Shaping a minibinder against a thioredoxin domain-containing protein

The target, a thioredoxin domain-containing protein from Lactobacillales, has this sequence: MEKNNENGMLIPQTLEEFASLVETGTHVFYFTADWCGDCVYLKPHLADIVATFPKIDFVEINRDKFIEACESMQIFGIPSLVIVRDGQEVARFVDKNRKTKGEVLSFLHTYL

The starting design, a minibinder of 78 residues, has this one: MNFDNLTIEDMKKALEFLEKEAEKYKNAKTKKGQQAYRAFSMNALALKVMIKKKASLKRLRRLLKFVHKMYKRLKKAA

The two are predicted to dock like this:
Amino acid sequence: MEKNNENGMLIPQTLEEFASLVETGTHVFYFTADWCGDCVYLKPHLADIVATFPKIDFVEINRDKFIEACESMQIFGIPSLVIVRDGQEVARFVDKNRKTKGEVLSFLHTYL
Amino acid sequence: MNFDNLTIEDMKKALEFLEKEAEKYKNAKTKKGQQAYRAFSMNALALKVMIKKKASLKRLRRLLKFVHKMYKRLKKAA
């Protein structure tokens, strides 16, 4: 069973839970790490972002704990977002740059 | 292809196929090649995990049907 963080995101505890989220449903995967200066810039806005899309399950992935998942999805920088629906990558916002709330909302509104 | 008759052994062979396809695109420089890598690698990982945990054949067949459709689209685009 996944835990929810303070922002309302699912936190898979195992690679099996991650695989299940990839296979079925529409999820926004949010990639972060314990040490991530650019993630701190986005962190205060995550709850508002999640609340904007109440029908969508957001999933937090710690890059350092899910190395295989990140490799399979080519996550080269954080913070990053990937939209997956029923095993298919719909879109990605993946790079090493910090991201603003507005940029993330624009991305999500475009593809959700 | 009839996915309703697939066995666990067929699923393991499908995993080997996905891993081999992912390897072909691992160092791709084009957007389409990178998309192919991710499509094969992400679904190979999901299939491997589901086989290891003995997920239901129904779930495995659904994933494999999606992957087969994706492979045919990528092959035609190449």

The site on the target has a hydrophobic middle, formed by Leu15, Ala19, Val22 and Met73 from helices and Val84 from a strand. Around it lie the acidic side chains of Glu16, Glu23, Glu68, Asp86 and Glu89, along with polar residues such as Ser20, Ser72 and Gln74. The binder lays its second helix across this surface, while its third helix reaches toward Glu23 and the loop around Gly87.

Every structure and binding effect here is computed by a model, and none is measured. Each round mutates the running best and is compared with it, beginning with the starting design.

Round 1. Binder Leu45, in the second helix, goes to Arg, and predicted affinity falls sharply. The leucine rests against target Leu15, Glu68 and Ser72, whereas the variant cannot be placed on the target with confidence. The nearby glutamate might seem to invite an arginine, but a long, charged side chain probably fits poorly where leucine covers a hydrophobic neighbor.

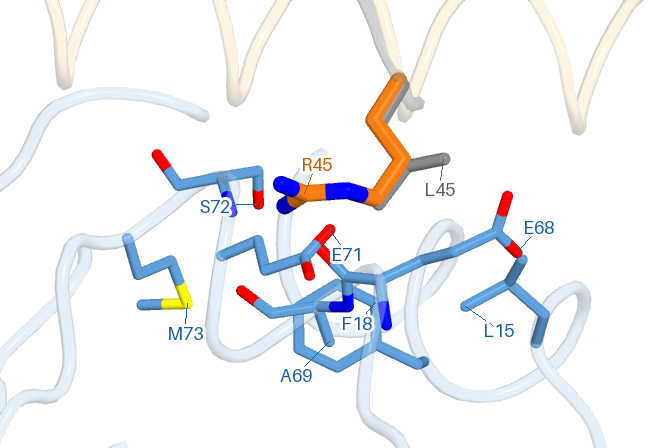
Leu45 to Arg, laid onto the earlier pose near target Leu15, Glu68 and Ser72, with the old side chain gray, the new one orange and target residues blue. Each close-up shows one of several predicted models, with close polar atoms joined by dashes; the text goes by what most predictions agree on, which may be fewer bonds.

Round 2. With binder Ala46 to Gly, the design comes out far behind in the prediction. The alanine's methyl group meets target Ala19, and without it no dependable pose emerges. Glycine both removes that contact and tends to destabilize a helix, so either cost could be responsible.

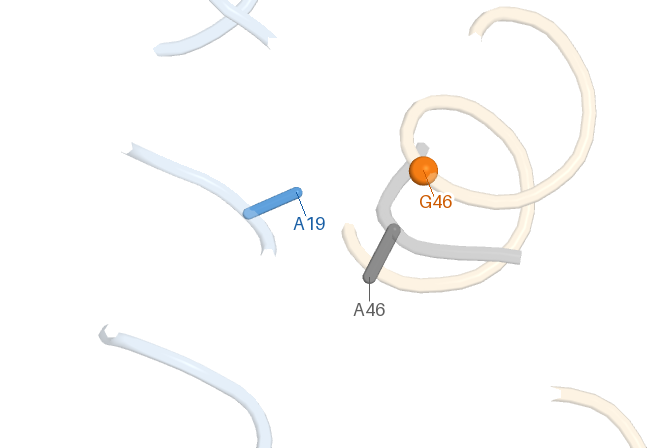
Ala46 to Gly, beside target Ala19.

Round 3. Two binder mutations come together, Arg38 to Thr and Met50 to Lys, and the predicted effect is strongly negative. Arg38 lies against target Met73, Gln74 and Arg92, hydrogen-bonds to Gln74 and forms a salt bridge with Glu89. Met50 touches target Glu23. The variant's placement is uncertain. Threonine seems too short to do the arginine's work, but we cannot divide the loss between the mutations.

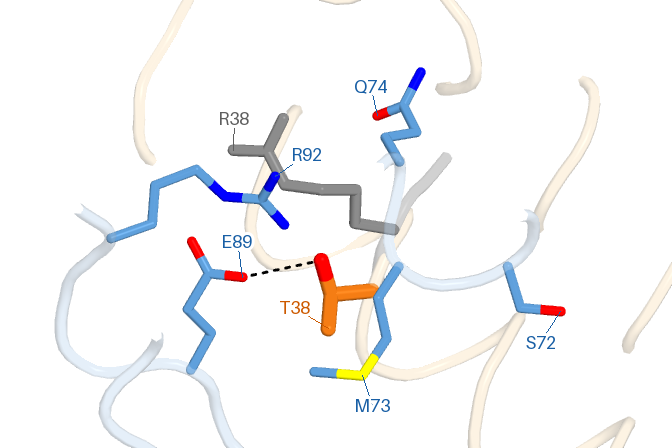
Arg38 to Thr, with target Met73, Gln74, Glu89 and Arg92.

Round 4. Changing binder Met42 to Asn gives a design that scores far below the running best. The methionine reaches into the hydrophobic patch of target Val22, Met73 and Val84, and with asparagine there the model settles on no reliable complex. Burying a polar amide among side chains that offer it little hydrogen bonding is the likely problem.

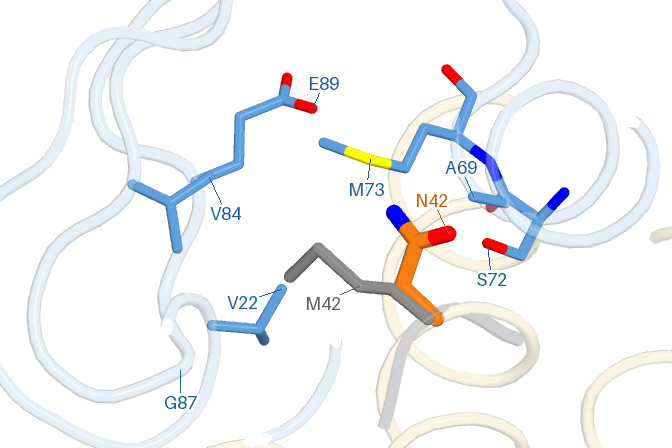
Met42 to Asn, laid onto the earlier pose among target Val22, Met73 and Val84.

Round 5. Binder Leu45 to Val lowers predicted affinity by a wide margin. The leucine's fit against target Leu15, Glu68 and Ser72 gives way to an uncertain pose. Valine is hydrophobic too, but it is shorter and branches near the backbone, which suits a helix less well. Alongside the arginine result, this suggests that shape matters here as well as nonpolar character.

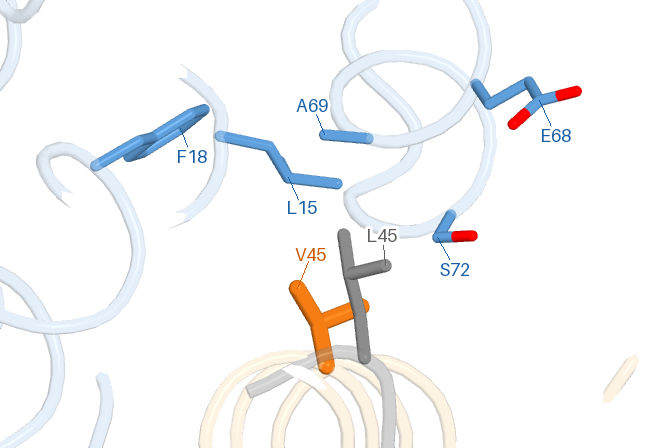
Leu45 to Val, near target Leu15, Glu68 and Ser72.

Round 6. For binder Lys53 to Gly, toward the end of the second helix, the predicted effect is negative. The lysine lies along target Glu16 and makes a salt bridge with it, while the glycine variant has no trustworthy placement. Charge, contact surface and helix stability may all be lost at once, and this round cannot say which counts.

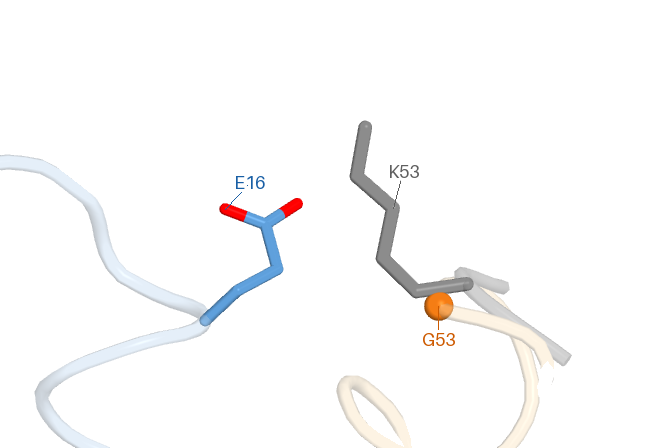
Lys53 to Gly, laid onto the earlier pose beside target Glu16.

Round 7. Binder Lys53 to Trp scores about level with the running best. The tryptophan still lies against target Glu16, though it cannot form the salt bridge. Set beside glycine, this suggests that the positive charge is dispensable if a substantial side chain takes its place. With nothing gained, the lysine stays.

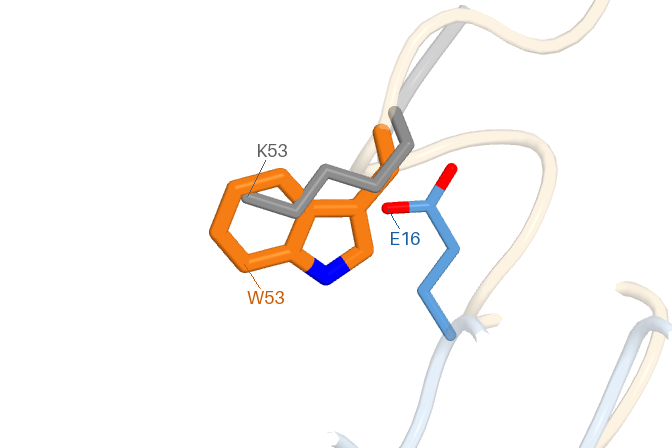
Lys53 to Trp, beside target Glu16.

Round 8. Predicted affinity falls steeply when binder Met42 goes to Gly. No side chain remains to meet target Val22, Met73 and Val84, and the model finds no convincing pose. Like the asparagine result, this points to a need for hydrophobic bulk, although glycine may also loosen the helix.

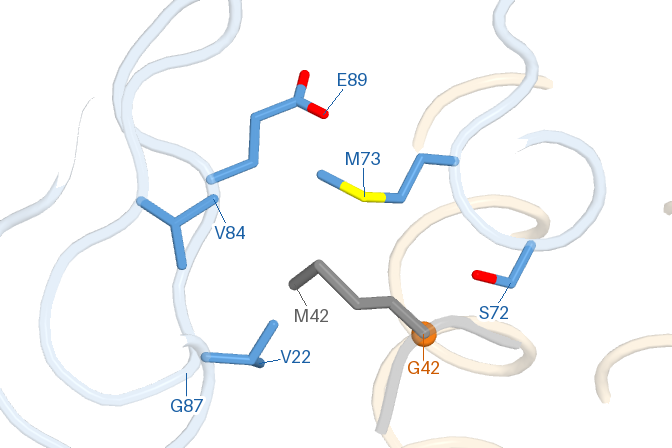
Met42 to Gly, laid onto the earlier pose near target Val22, Met73 and Val84.

Round 9. The binder takes Ser41 to Asp together with Leu45 to Lys, and lands far behind in the prediction. Ser41 touches target Ser72 and hydrogen-bonds to its backbone, while Leu45 covers the adjoining Leu15 and Glu68. With charges at both positions, the pose becomes unreliable. The earlier mutations at position 45 make the lysine a plausible cause, but the aspartate's share is unknown.

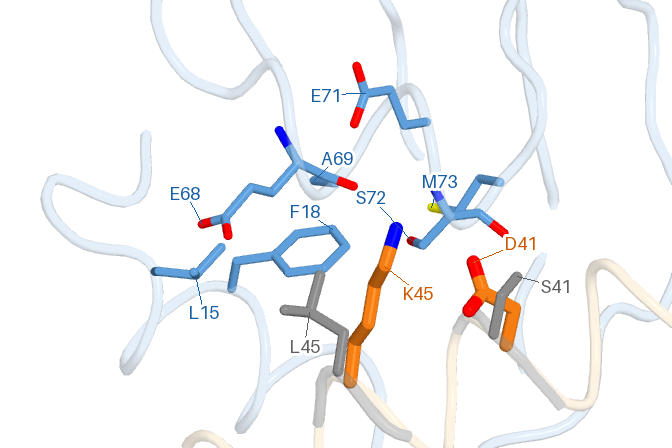
Ser41 to Asp and Leu45 to Lys, laid onto the earlier pose near target Leu15, Glu68 and Ser72.

Round 10. With binder Met50 to Phe, predicted affinity rises. Where methionine touches only target Glu23, the ring spreads over Glu16, Ala19, Ser20 and Glu23. A broad, flat side chain seems well suited to this helix face, where small residues leave room between the glutamates. Elsewhere, binder Lys48 gains a salt bridge with target Glu68. This variant becomes the running best.

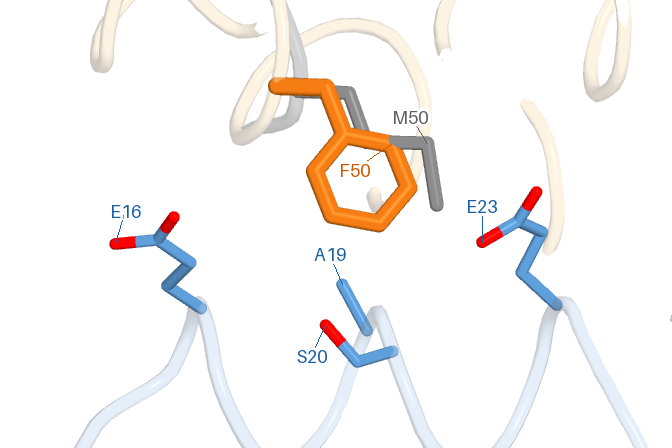
Met50 to Phe, with target Glu16, Ala19, Ser20 and Glu23.

Round 11. In the binder's third helix, Phe66 goes to Arg, and the design comes out ahead in the prediction. In the running best, the phenylalanine simply leans on target Asp86. Arginine keeps that contact, adds salt bridges with Glu23 and Asp86, and hydrogen-bonds to the Glu23 backbone. A positive hydrogen-bond donor appears to suit this acidic edge better than a nonpolar ring, and Arg66 is carried forward.

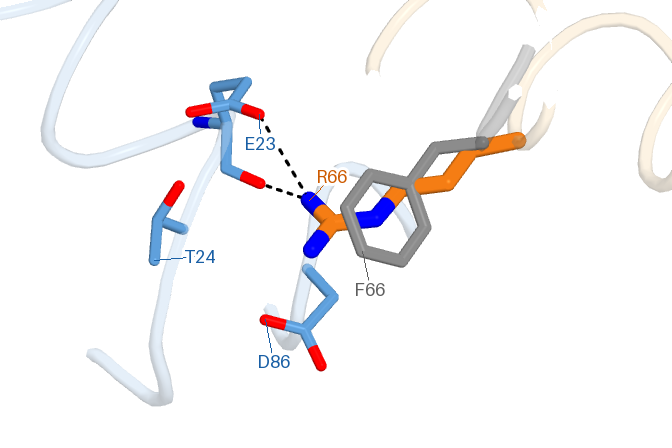
Phe66 to Arg, near target Glu23, Thr24 and Asp86.

Round 12. Binder Tyr37 to Phe and Lys48 to Arg, made together, have a positive predicted effect. Position 37 touches target Gln74 both before and after losing its hydroxyl, and position 48 keeps its salt bridge with target Glu68. The partners are unchanged, so the contacts do not explain the gain, and neither mutation can be credited alone. Both join the running best.

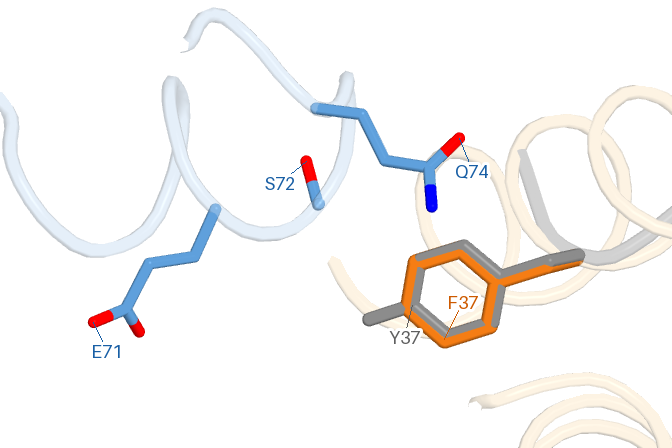
Tyr37 to Phe, near target Glu71, Ser72 and Gln74.

Round 13. The pair of binder Leu45 to Gln and Arg62 to Gln scores below the running best. Gln45 retains the leucine's contacts with target Ala69 and Ser72 but loses Leu15 and Glu68. Gln62 gives up the arginine's salt bridge with target Glu23, and binder Arg59 loses its bridge to that residue too. Poorer hydrophobic cover and weaker charge pairing are both plausible causes, which this round cannot separate.

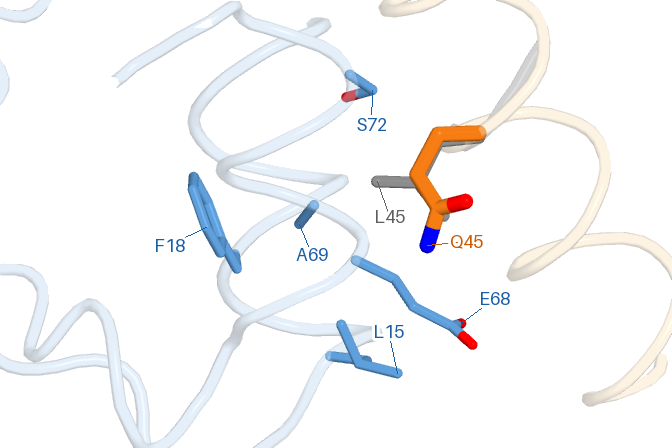
Leu45 to Gln, with target Leu15, Glu68, Ala69 and Ser72.

Round 14. Predicted affinity falls with binder Phe50 to Val and Leu63 to Ile. The valine only grazes target Ala19, where the ring covers Ala19, Ser20 and Glu23. Ile63 sits more firmly against Glu23 than the leucine does, but binder Arg66 loses its salt bridge there. Losing the ring would fit what we see in round 10, though the isoleucine may contribute.

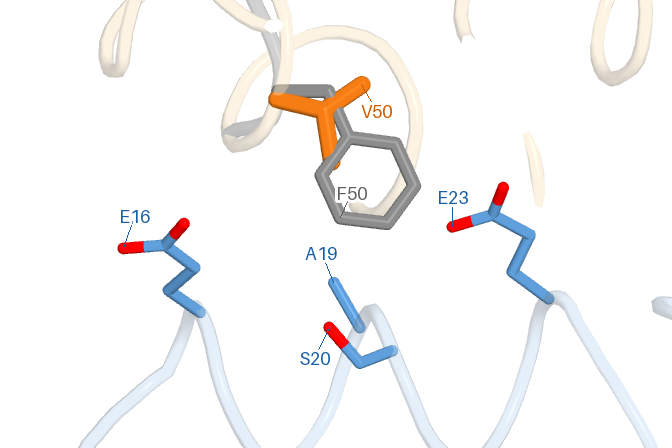
Phe50 to Val, with target Glu16, Ala19, Ser20 and Glu23.

Round 15. Binder Ala39 to Val, in the second helix, comes out behind in the prediction. Neither residue makes lasting contact with the target, and the only loss is a contact between binder Met42 and target Gln88. The contacts explain little here. The branched valine may disturb the helix or the binder's own packing.

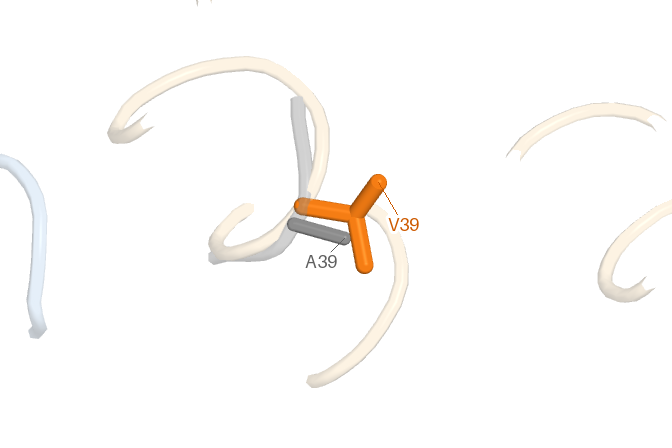
Ala39 to Val, with no target residue close enough to be drawn.

Round 16. After binder Gln35 to Lys, the design scores above the running best. The glutamine has no stable partner on the target, whereas the lysine hydrogen-bonds to the backbone of Glu89, probably helped by its longer reach. Other contacts shift as well: binder Ala46 meets target Ala19 and Arg66 bonds to the Asp86 backbone, while Phe37 and Arg38 loosen their hold on target Gln74. The new bond may therefore be only part of the reason. Lys35 is kept.

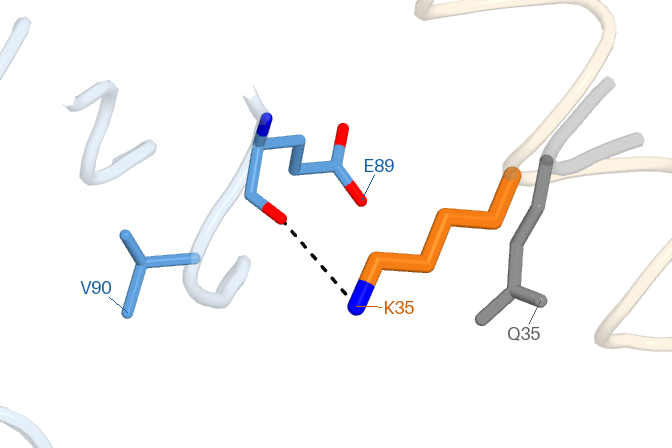
Gln35 to Lys, beside target Glu89 and Val90.

Round 17. Binder Met42 to Val leaves predicted affinity essentially unchanged. The valine keeps target Val22 and Met73, loses Val84, and picks up Phe18 and Ser72. Although this is a later design than the one that received asparagine and glycine, the contrast suggests that the patch needs a hydrophobic occupant and allows some variety in its shape. The running best retains methionine.

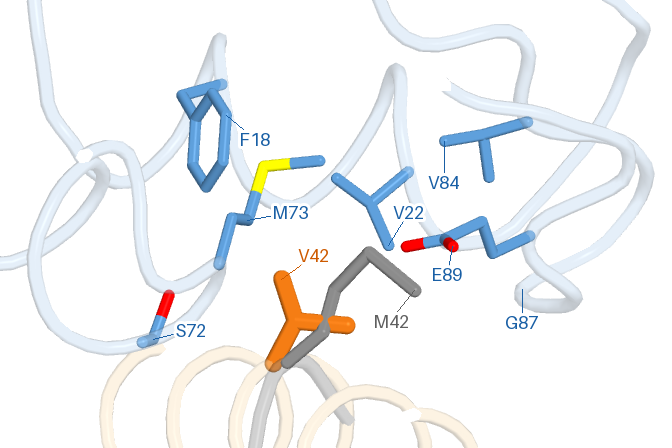
Met42 to Val, among target Phe18, Val22, Ser72, Met73 and Val84.

Round 18. The predicted effect of binder Phe37 to Asn is large and negative. The ring only brushes target Gln74, and asparagine actually forms a hydrogen bond with it. However, binder Lys35 and Ser41 lose their bonds to the target backbone at Glu89 and Ser72, and binder Ala46 parts from target Ala19. The aromatic ring may help hold the second helix in position, a role for which a new hydrogen bond would be poor compensation.

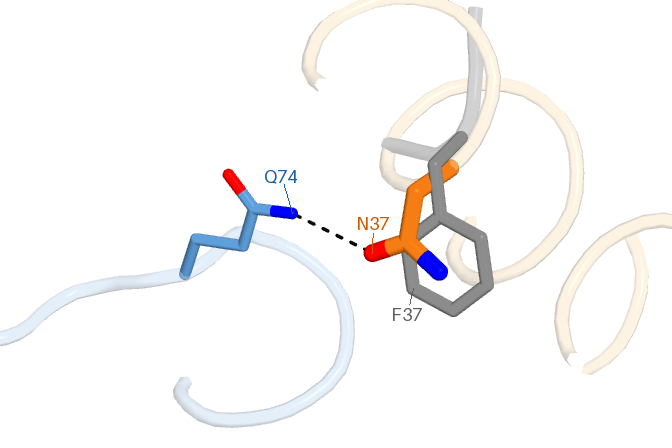
Phe37 to Asn, beside target Gln74.

Round 19. Binder Phe50 to Asn puts the design behind in the prediction. The ring's spread across target Glu16, Ala19, Ser20 and Glu23 shrinks to a glancing touch on Ala19, and binder Met42 slips away from target Val84. This mutation is made alone, so it strengthens the inference that position 50 benefits from a large, nonpolar surface.

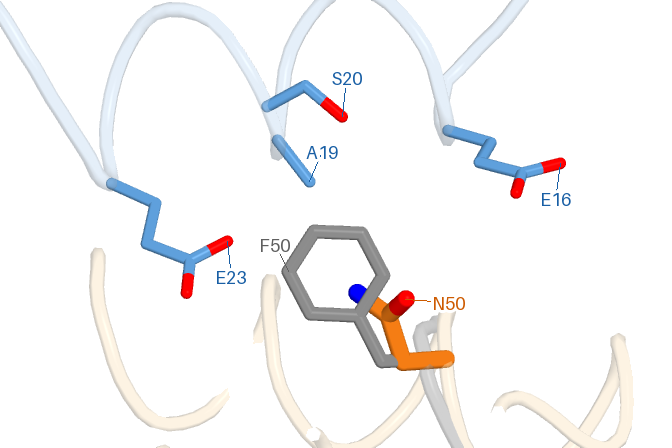
Phe50 to Asn, with target Glu16, Ala19, Ser20 and Glu23.

The best design overall is the one from round 16, which carries Gln35 to Lys, Tyr37 to Phe, Lys48 to Arg, Met50 to Phe and Phe66 to Arg. It comes out far ahead of the start in the prediction, and its interface is modelled with confidence.

Its sequence is: MNFDNLTIEDMKKALEFLEKEAEKYKNAKTKKGQKAFRAFSMNALALRVFIKKKASLKRLRRLLKRVHKMYKRLKKAA

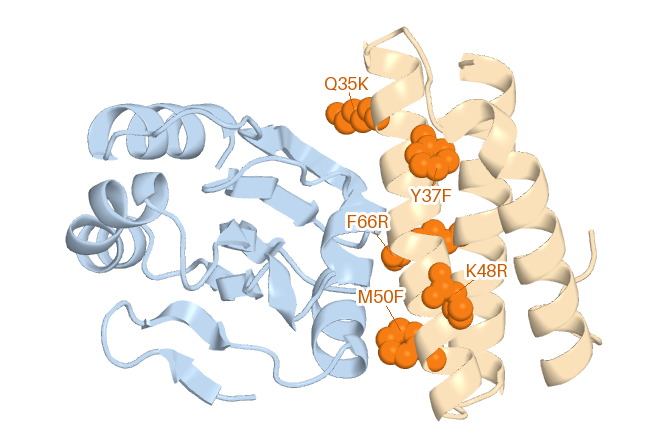
The whole final complex, with the target pale blue, the binder pale orange and the side chains that differ from the start as orange spheres.

So what does this target want from a binder? The predictions favor a hydrophobic stripe along the second helix. Binder position 42 needs a nonpolar side chain against target Val22 and Met73, and methionine or valine serves. Position 45 prefers leucine against target Leu15, position 46 prefers alanine to glycine opposite Ala19, and position 50 does best with phenylalanine across the face from Glu16 to Glu23.

Around that stripe, the predictions favor long, positive side chains that reach acidic groups or backbone oxygens. The clearest cases are binder Lys35 at target Glu89 and Arg66 near Glu23 and Asp86. Binder Arg38, Arg48, Arg59 and Arg62 pair with target glutamates too, though none is tested alone. Position 53 accepts lysine or tryptophan, and position 37 appears to need its ring despite little direct contact.

The predictions argue against charged or small polar residues in the hydrophobic stripe, against glycine at positions 42, 46 and 53, and against valine at 39 or 45. They also warn against trading a ring for a single hydrogen bond, since a residue at the margin may be supporting the fit of the whole helix.